Editing an antibody against a bacterial toxin

The target is a bacterial toxin, or possibly one domain of it: MPAITLRPLAITDLAEIWNYIADDSEQRADGFIDLLDRKINTLARRPNIGRIRDELAEGLRSFPVDRYIIFYRSIQKGIEIVRVLHGARDINTVFNEDY

The starting binder is an antibody Fv, made of heavy and light variable domains: VH: QVQLVQSGAEVKKPGASVKVSCKGSGYDSFYAAIHWVRQAPGQRLEWIGEIFPGNGGTKYNQKFKGRVTLTVDISASTAYMELSSLRSEDTAVYYCARSHIVSGPYRALDIWGQGTLVTVSS VL: DVVMTQSPLSLPVTPGEPASISCRSSQSLVNSRGRSALNWYLQKPGQSPQLLIYGASKRASGVPDRFSGSGSGTDFTLKISRVEAEDVGVYYCMQSLELPYTFGQGTKVEIK

Computed backbone of the complex, before any changes:
Amino acid sequence: MPAITLRPLAITDLAEIWNYIADDSEQRADGFIDLLDRKINTLARRPNIGRIRDELAEGLRSFPVDRYIIFYRSIQKGIEIVRVLHGARDINTVFNEDY
Amino acid sequence: QVQLVQSGAEVKKPGASVKVSCKGSGYDSFYAAIHWVRQAPGQRLEWIGEIFPGNGGTKYNQKFKGRVTLTVDISASTAYMELSSLRSEDTAVYYCARSHIVSGPYRALDIWGQGTLVTVSS
Amino acid sequence: DVVMTQSPLSLPVTPGEPASISCRSSQSLVNSRGRSALNWYLQKPGQSPQLLIYGASKRASGVPDRFSGSGSGTDFTLKISRVEAEDVGVYYCMQSLELPYTFGQGTKVEIK
């Protein structure tokens, strides 16, 4: 089975997404995290379906889910989730600071 | 189908150490924190600590600090709890459990391992 | 440490009847966003604990709707609207606001 690991900042990103949505509706927040989880599982099985983002970091790929973008890379027998960011964020600034 | 599968029962003498493994199955076994909880015979559940697989960060119940070490091997999808300087009162069933990101602010333990009996006797 | 106190400690029930379990904490379990860090577990005979309720009132995935949780602050209640035979076991509340996380004594539910 493919492995799924999350960088510490990706865990923080998911918690912030949950809290942001949960301020309006915890049911909706849970539902969106479940959606992200399903998409991440899809990426673990099919890691090459995300857009190549080597301009941000070597080996990086991205996959959009609603208003958010999953940033990940392939690892041996799985994927590593690097970040999960709102599409309106300044992605170049985020990766220059956090990488 | 996420599962946590623990290593088998252990019999130890006072002063020894024990290392219990907790192997995840499925894609999200280490999506959040892995916790360790024990239950001595006839007693309530007692939280030991937690580890975040992503960065190896740990939090311990102060009662066990200095005797317990939590580690993770991400490539093997396996978490470990090592308890040293064993005493007879450490005889208990030791559980690993997961708190999923979805219930992160609640630290709800939604998936539990089957438990590992550790018996400490002379 | 936050002390969790359950009542009753033993609860004999007749199938089809309601049951109610109380859990009280030594301090408020409401976090900075107004959410209660109180979870309920059932440990059936010979099994690992399983999550029933989180956040005081939210049912975990796959938990039947006959289980409900309520309360806030320091006083919490788990209700079973119609007890079934498979509901026997020990019920625990757990607080997850302050380290170390702590559990109640357990309430043993059994068929009389």

Binder residues carry H: or L: for the heavy or light chain, and target residues have no prefix. Numbering is sequential along each chain rather than following an antibody scheme.

The site is mostly helical. Its hydrophobic side chains include Ile11, Leu14, Trp18, Ile33 and Ile40, joined by Ile4 and Leu6 from a strand. It is also rich in acids: Asp23, Glu26, Asp30, Asp34 and Asp37. At the start, the antibody's CDR-H1 loop lies against the strand and Asp37, CDR-H3 covers Leu14, Trp18 and Ile33, and basic light-chain residues pair with Asp23 and Glu26.

The structures and the effects of each edit are inferred from a prediction model, not measured. Each design is made from the best one so far, the incumbent, and compared with it.

H:Ala32Ser scores about level with the starting design, which remains the incumbent. Neither side chain at this CDR-H1 position keeps a steady contact with the target, so the added hydroxyl has no partner there. A new hydrogen bond between L:Arg35 and Asn19 brings no evident benefit.

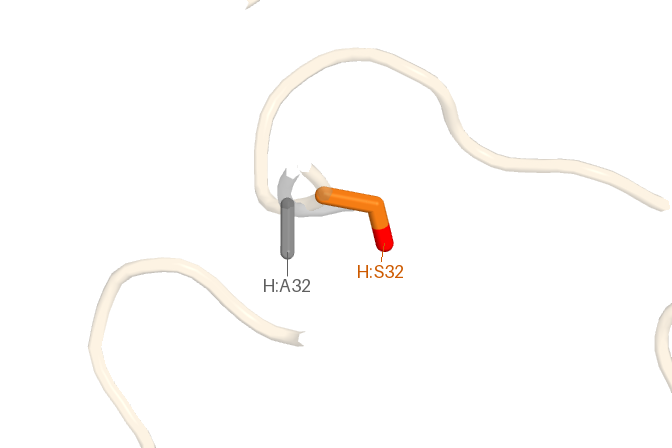
H:Ala32Ser, with the old binder laid onto the new pose, shows the old side chain in gray and the new in orange; target residues, blue in close-ups, are too distant to draw here. The close-ups each come from a single predicted structure, whose polar contacts are dashed; the text follows the consensus of the predictions, so the two can differ.

With H:Tyr31Leu + L:Arg33His, predicted affinity rises sharply, and this becomes the incumbent. In CDR-H1, the tyrosine rested against Leu6 and Asp37, whereas the leucine only grazes those two, Leu14 and Ile33. The pose shifts, however, and neighboring H:Phe30 settles against Leu6, Asp37 and Ile40. In CDR-L1, histidine keeps the arginine's contact with Asn19 but gives up its salt bridge to Asp23. The smaller leucine may let its loop sit better on the hydrophobic surface, though the two edits cannot be credited separately.

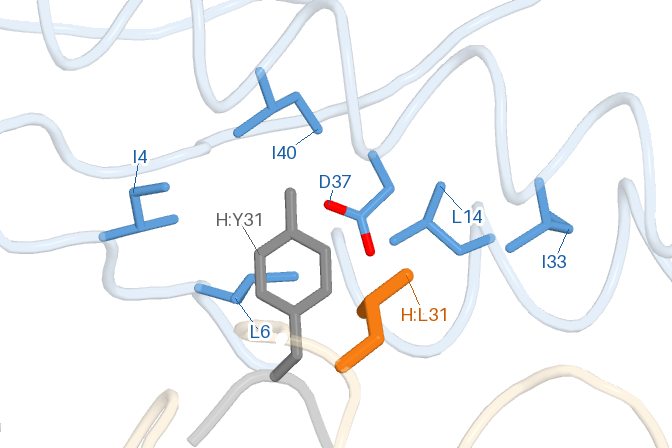
H:Tyr31Leu is shown among target residues including Leu6, Leu14, Ile33 and Asp37.

H:Phe30Arg + H:Val102Tyr scores far below the incumbent. The phenylalanine covered Ile4, Leu6, Asp37 and Ile40, while the valine in CDR-H3 fitted against Leu14, Ala15 and Ile33. The edited antibody cannot be placed reliably, so there are no new contacts to read. A charge on one largely hydrophobic patch and a bulky ring on the other are both plausible causes.

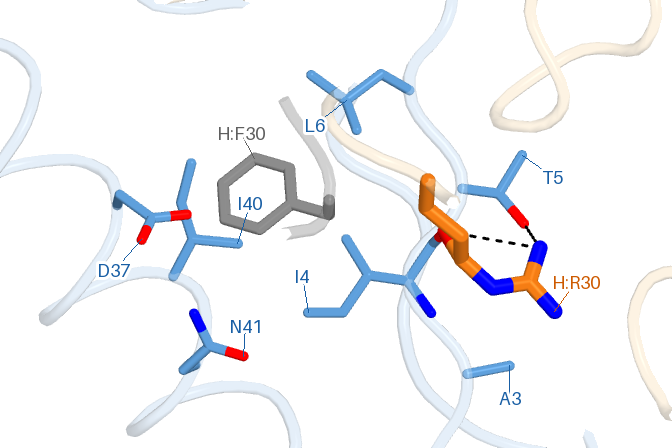
H:Phe30Arg appears with target residues including Ile4, Leu6, Asp37 and Ile40.

H:Val102Tyr + L:Lys58Tyr sends predicted affinity steeply down, again without a trustworthy pose. Besides replacing the valine, it removes the CDR-L2 charge that paired with Glu26. The tyrosine at H:102 is common to both failures, which suggests that it is too large for the valine's place, although it has a companion edit each time.

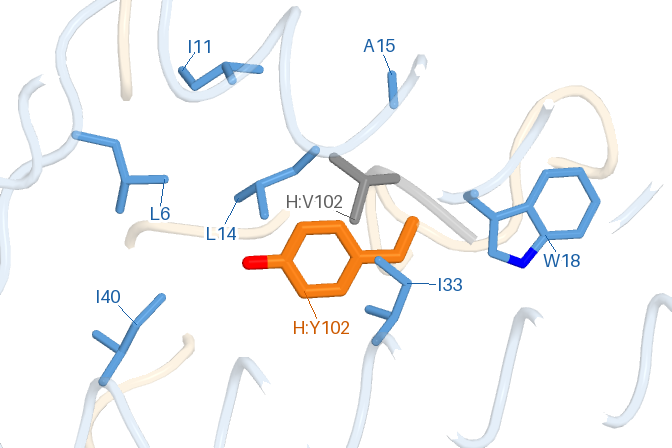
H:Val102Tyr is drawn with target residues including Leu14, Ala15, Trp18 and Ile33.

H:Gly57Glu + L:Ala60Phe scores above the incumbent, and both edits are carried forward. The positions lie in CDR-H2 and CDR-L2, and neither has a lasting contact with the target before or after. The contacts do not explain this gain.

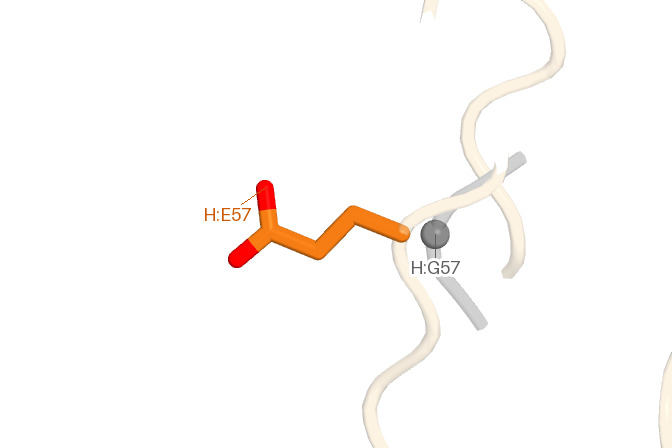
H:Gly57Glu is shown with no target residue near enough to draw.

Predicted affinity falls with H:Ser103His. The serine in CDR-H3 brushed Trp18, Asp30 and Ile33, and the histidine brushes only the first two. Nearby, H:Val102 trades Leu14 for Asp30 and Asp34, H:Tyr106 stops packing against Glu26, and H:Ser29 loses its hydrogen bond to Asp37. Histidine seems to disturb the interface without making a firm contact of its own.

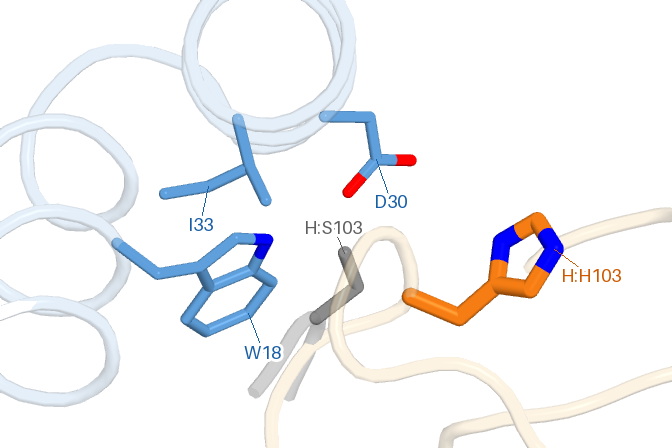
H:Ser103His sits beside the target's Trp18, Asp30 and Ile33.

H:Asp28Glu + H:Phe52Met scores far below the incumbent. Neither acid at H:28, in CDR-H1, holds on to the target, and methionine in CDR-H2 lies against Ile11 just as phenylalanine did. A flexible chain may support this region less well than a stiffer side chain, but the contacts leave the size of the loss unexplained.

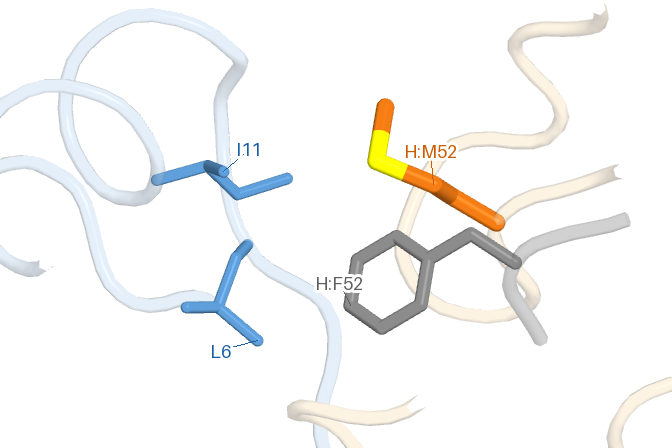
H:Phe52Met is shown with the target's Leu6 and Ile11.

H:Ser103Arg raises predicted affinity and gives a new incumbent. Where serine made only glancing contacts, arginine lies along Asp30 and forms a salt bridge with Asp34. This is a single edit, so the gain belongs to it. The likely reason is that a long, positive side chain reaches an acidic patch that serine is too short to use.

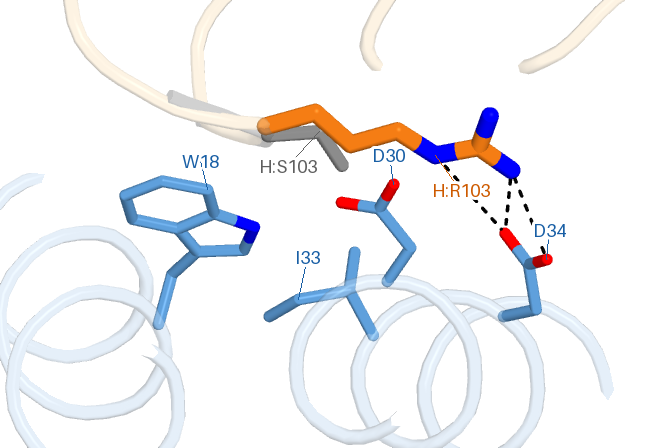
H:Ser103Arg appears with the target's Trp18, Asp30, Ile33 and Asp34.

H:Phe52Ile leaves predicted affinity about where it was, and the phenylalanine stays. In the incumbent its ring touches both Leu6 and Ile11. Isoleucine keeps neither contact, while H:Leu31 gains one with Asp37. The ring's contacts therefore look dispensable here, and the earlier fall with methionine is hard to blame on the loss of an aromatic group alone.

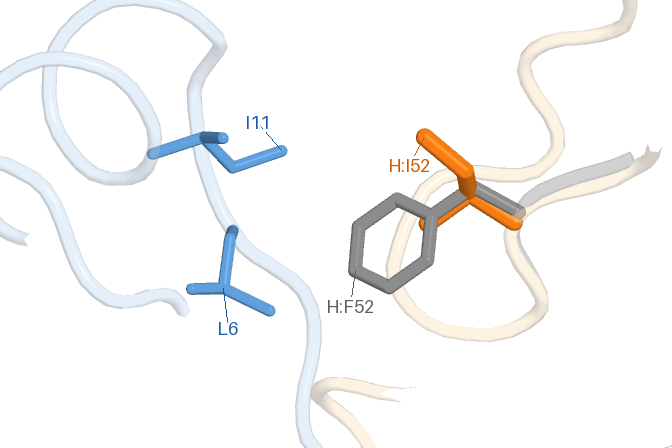
H:Phe52Ile is drawn with the target's Leu6 and Ile11.

For H:Ser29Tyr + H:Arg103Leu, predicted affinity falls a long way. The serine in CDR-H1 hydrogen-bonded to Asp37 and the arginine paired with Asp34, but neither replacement finds a steady partner. H:Asp28 also ends up close to the like charge of Asp37, although it gains a hydrogen bond to Asn41. Leaving target acids without polar partners is a likely cost, with each edit's share unknown.

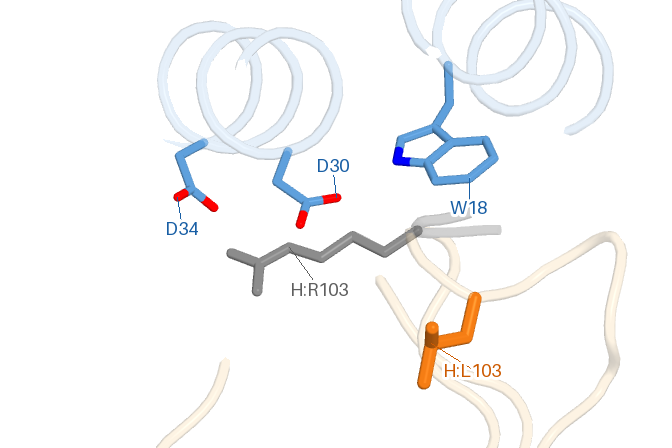
H:Arg103Leu is shown near the target's Trp18, Asp30 and Asp34.

H:Leu31Val + H:Gly104Met scores far below the incumbent. Valine loses the leucine's light contacts, and in CDR-H3 methionine presses on Ala15 where glycine just skimmed Trp18. The pose shifts: H:Phe30 leaves Ile4 and picks up Leu14 and Ile33, while H:Phe52 comes away from Leu6 and Ile11. A long side chain in place of glycine may force a poorer fit, but the shorter valine could also contribute.

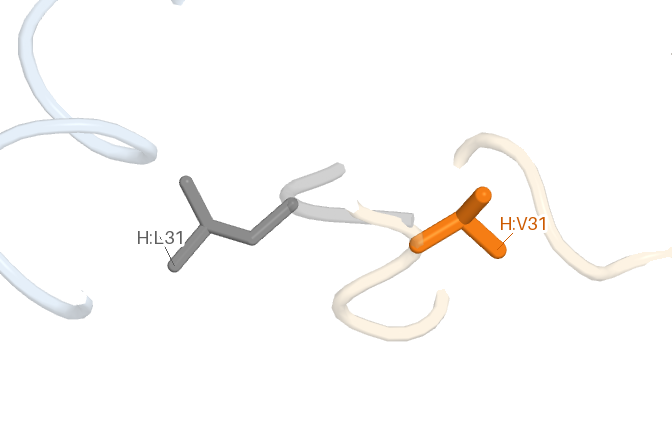
H:Leu31Val is shown with the old binder laid onto the new pose and no target residue within drawing range.

H:Ile101Val + L:Arg35Gly brings a large fall in predicted affinity. Shortening the CDR-H3 isoleucine loses its contact with Ile11. The CDR-L1 arginine did much more, lying against Trp18, hydrogen-bonding to the backbone of Ala22 and forming salt bridges with Asp23 and Glu26. Glycine does none of this, and a new hydrogen bond from L:His33 to Asp23 does not make up the difference.

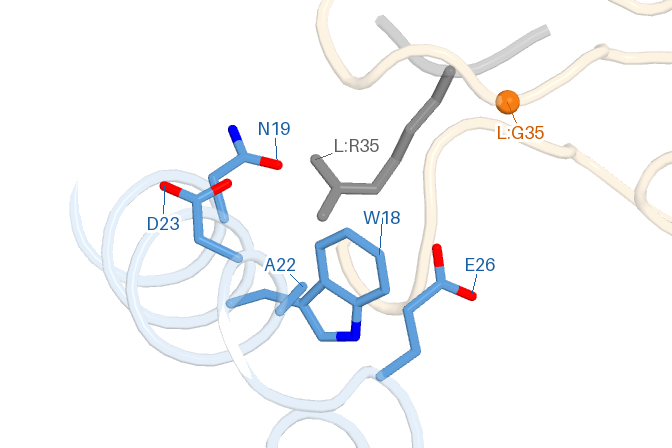
L:Arg35Gly appears with the target's Trp18, Asn19, Ala22, Asp23 and Glu26.

H:Asp28Glu + H:Ile101Val scores on a par with the incumbent and is not kept. H:28 still has no steady contact, and valine again lets go of Ile11. Each edit was part of an earlier large loss, so their harmlessness together points to their former partners. The case against L:Arg35Gly is strong. That against H:Phe52Met is less direct, because the incumbent has changed since.

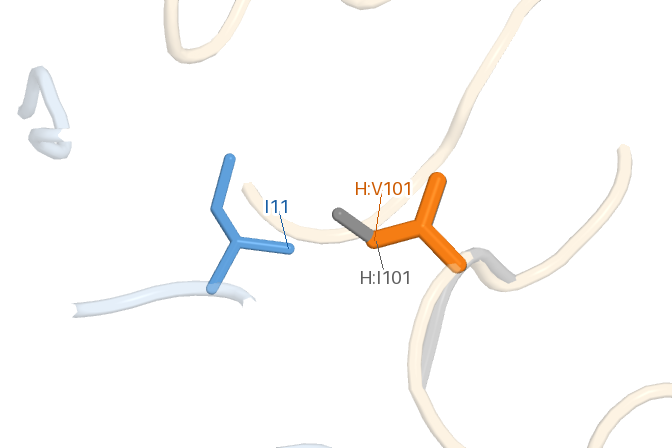
H:Ile101Val is drawn beside the target's Ile11.

Predicted affinity hardly moves with H:Asp28Leu + L:Asn31Ser, so the incumbent stands. Neither position, in CDR-H1 or CDR-L1, engages the target before or after. Elsewhere H:Tyr27 gains contacts with Asp37 and Asn41, while CDR-H3 loses some packing against Ile11, Trp18 and Asp30. These changes may roughly cancel.

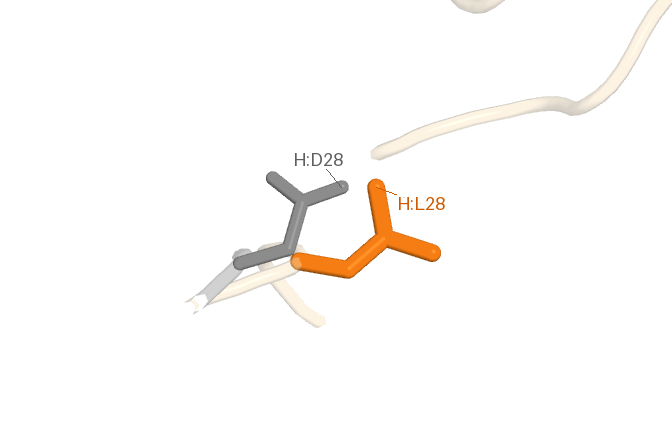
H:Asp28Leu is shown with no target residue close enough to include.

H:Val102Gln scores far below the incumbent. Valine touched Leu14, Ala15 and Ile33, and glutamine retains only Ile33, though its backbone hydrogen-bonds to Trp18. H:Phe52, H:Ile101 and H:Arg103 each lose some packing too. This single edit is the clearest sign that the spot favors a compact hydrophobic side chain, presumably because a longer, polar one fits poorly among nonpolar neighbors.

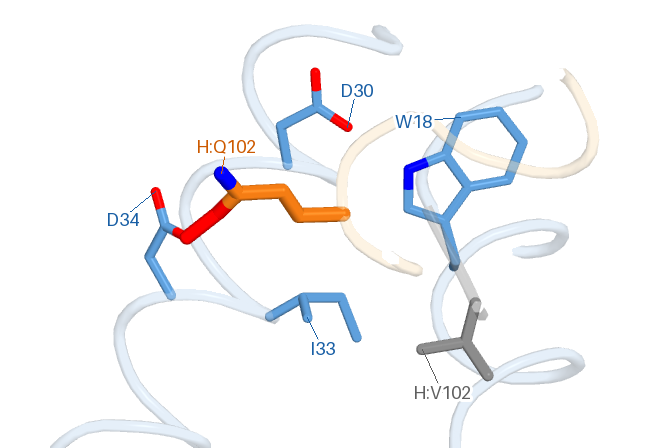
H:Val102Gln, with the old binder laid onto the new pose, appears with the target's Trp18, Asp30, Ile33 and Asp34.

H:Phe30Gly + H:Arg103Lys roughly ties with the incumbent and is not adopted. Lysine preserves the Asp34 salt bridge and the Asp30 contact, and adds packing against Trp18 and Ile33. Glycine reduces the phenylalanine's broad footprint to a faint touch on Leu6. Either that ring matters less than its contacts suggest, or the lysine compensates for its loss.

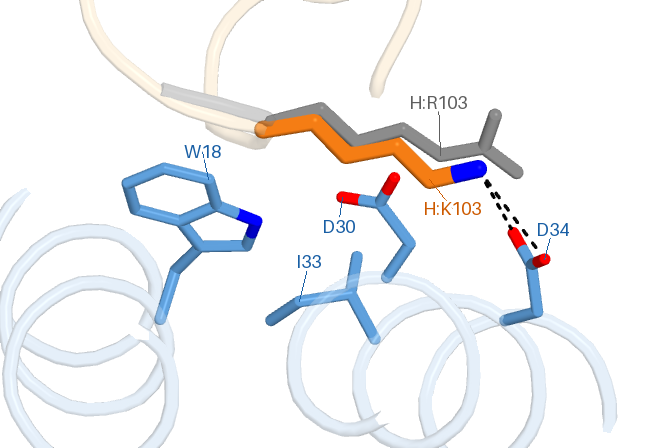
H:Arg103Lys is shown among the target's Trp18, Asp30, Ile33 and Asp34.

With H:Phe30Arg + H:Phe52Asp, predicted affinity falls steeply. Arginine still reaches Ile4 and Leu6 but no longer Asp37 or Ile40, and aspartate loses Leu6 and only grazes Ile11. Each ring has been removed before without a clear loss, so the likelier trouble is placing charges against hydrophobic surface, where they give up water and get little in return. Either edit could be responsible.

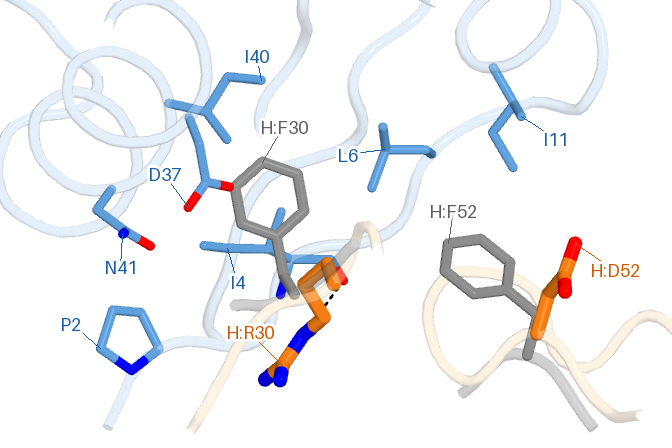
H:Phe30Arg + H:Phe52Asp is drawn with target residues including Ile4, Leu6, Ile11 and Ile40.

H:Arg103Tyr + L:His33Asn scores about the same as the incumbent, which holds its place. Tyrosine replaces the salt bridge to Asp34 with a hydrogen bond and spreads over Trp18, Asp30, Ile33 and Asp34. Asparagine meets Asn19 more lightly than histidine did. A positive charge at H:103 thus seems optional if the side chain can both pack and offer Asp34 a polar partner.

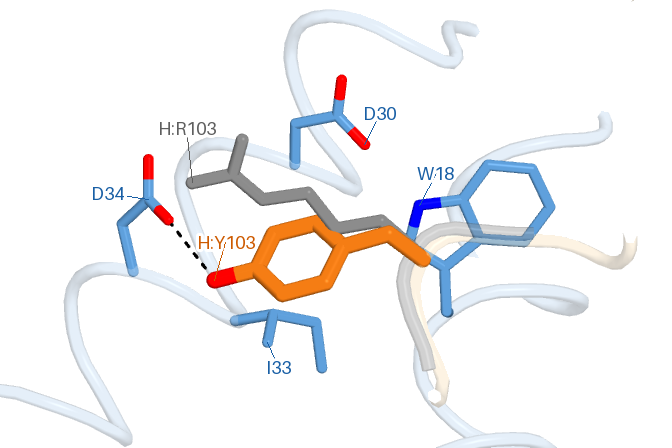
H:Arg103Tyr appears with the target's Trp18, Asp30, Ile33 and Asp34.

The best design overall carries H:Tyr31Leu + H:Gly57Glu + H:Ser103Arg + L:Arg33His + L:Ala60Phe. It scores far above the start, and its interface is predicted with confidence. Its sequence is: VH: QVQLVQSGAEVKKPGASVKVSCKGSGYDSFLAAIHWVRQAPGQRLEWIGEIFPGNGETKYNQKFKGRVTLTVDISASTAYMELSSLRSEDTAVYYCARSHIVRGPYRALDIWGQGTLVTVSS VL: DVVMTQSPLSLPVTPGEPASISCRSSQSLVNSHGRSALNWYLQKPGQSPQLLIYGASKRFSGVPDRFSGSGSGTDFTLKISRVEAEDVGVYYCMQSLELPYTFGQGTKVEIK

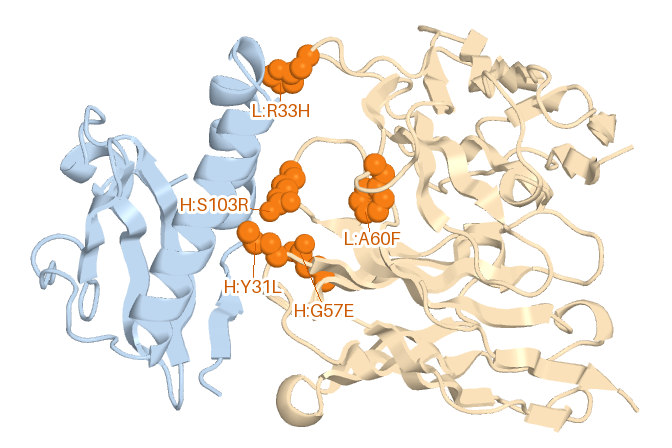
The whole final complex shows the target in pale blue and the binder in pale orange, with side chains that differ from the start as orange spheres.

Against this target, the predictions favor a hydrophobic center with polar partners for the surrounding acids. At the center, H:102 does best as a compact valine against Leu14, Ala15 and Ile33. L:Arg35 appears to be the key light-chain residue, covering Trp18 while pairing with Asp23 and Glu26. H:103 favors a long side chain that bonds to Asp34: arginine improves on serine, and designs with lysine or tyrosine keep pace.

In support, H:Ser29 bonds to Asp37, H:Pro105 and H:Tyr106 lie on Trp18, H:Tyr106 and L:Lys58 engage Glu26, and H:Gly54 makes a backbone hydrogen bond with Leu6, though none is tested alone. The predictions also favor H:Leu31 with L:His33, and H:Glu57 with L:Phe60, with evidence only for the pairs.

The clearest things to avoid are glutamine at H:102 and histidine at H:103. Paired edits also argue against tyrosine at H:102, removing L:Arg35, methionine at H:52, charges at H:30 and H:52, stripping Asp34 and Asp37 of their polar partners, and enlarging H:Gly104 while shortening H:Leu31.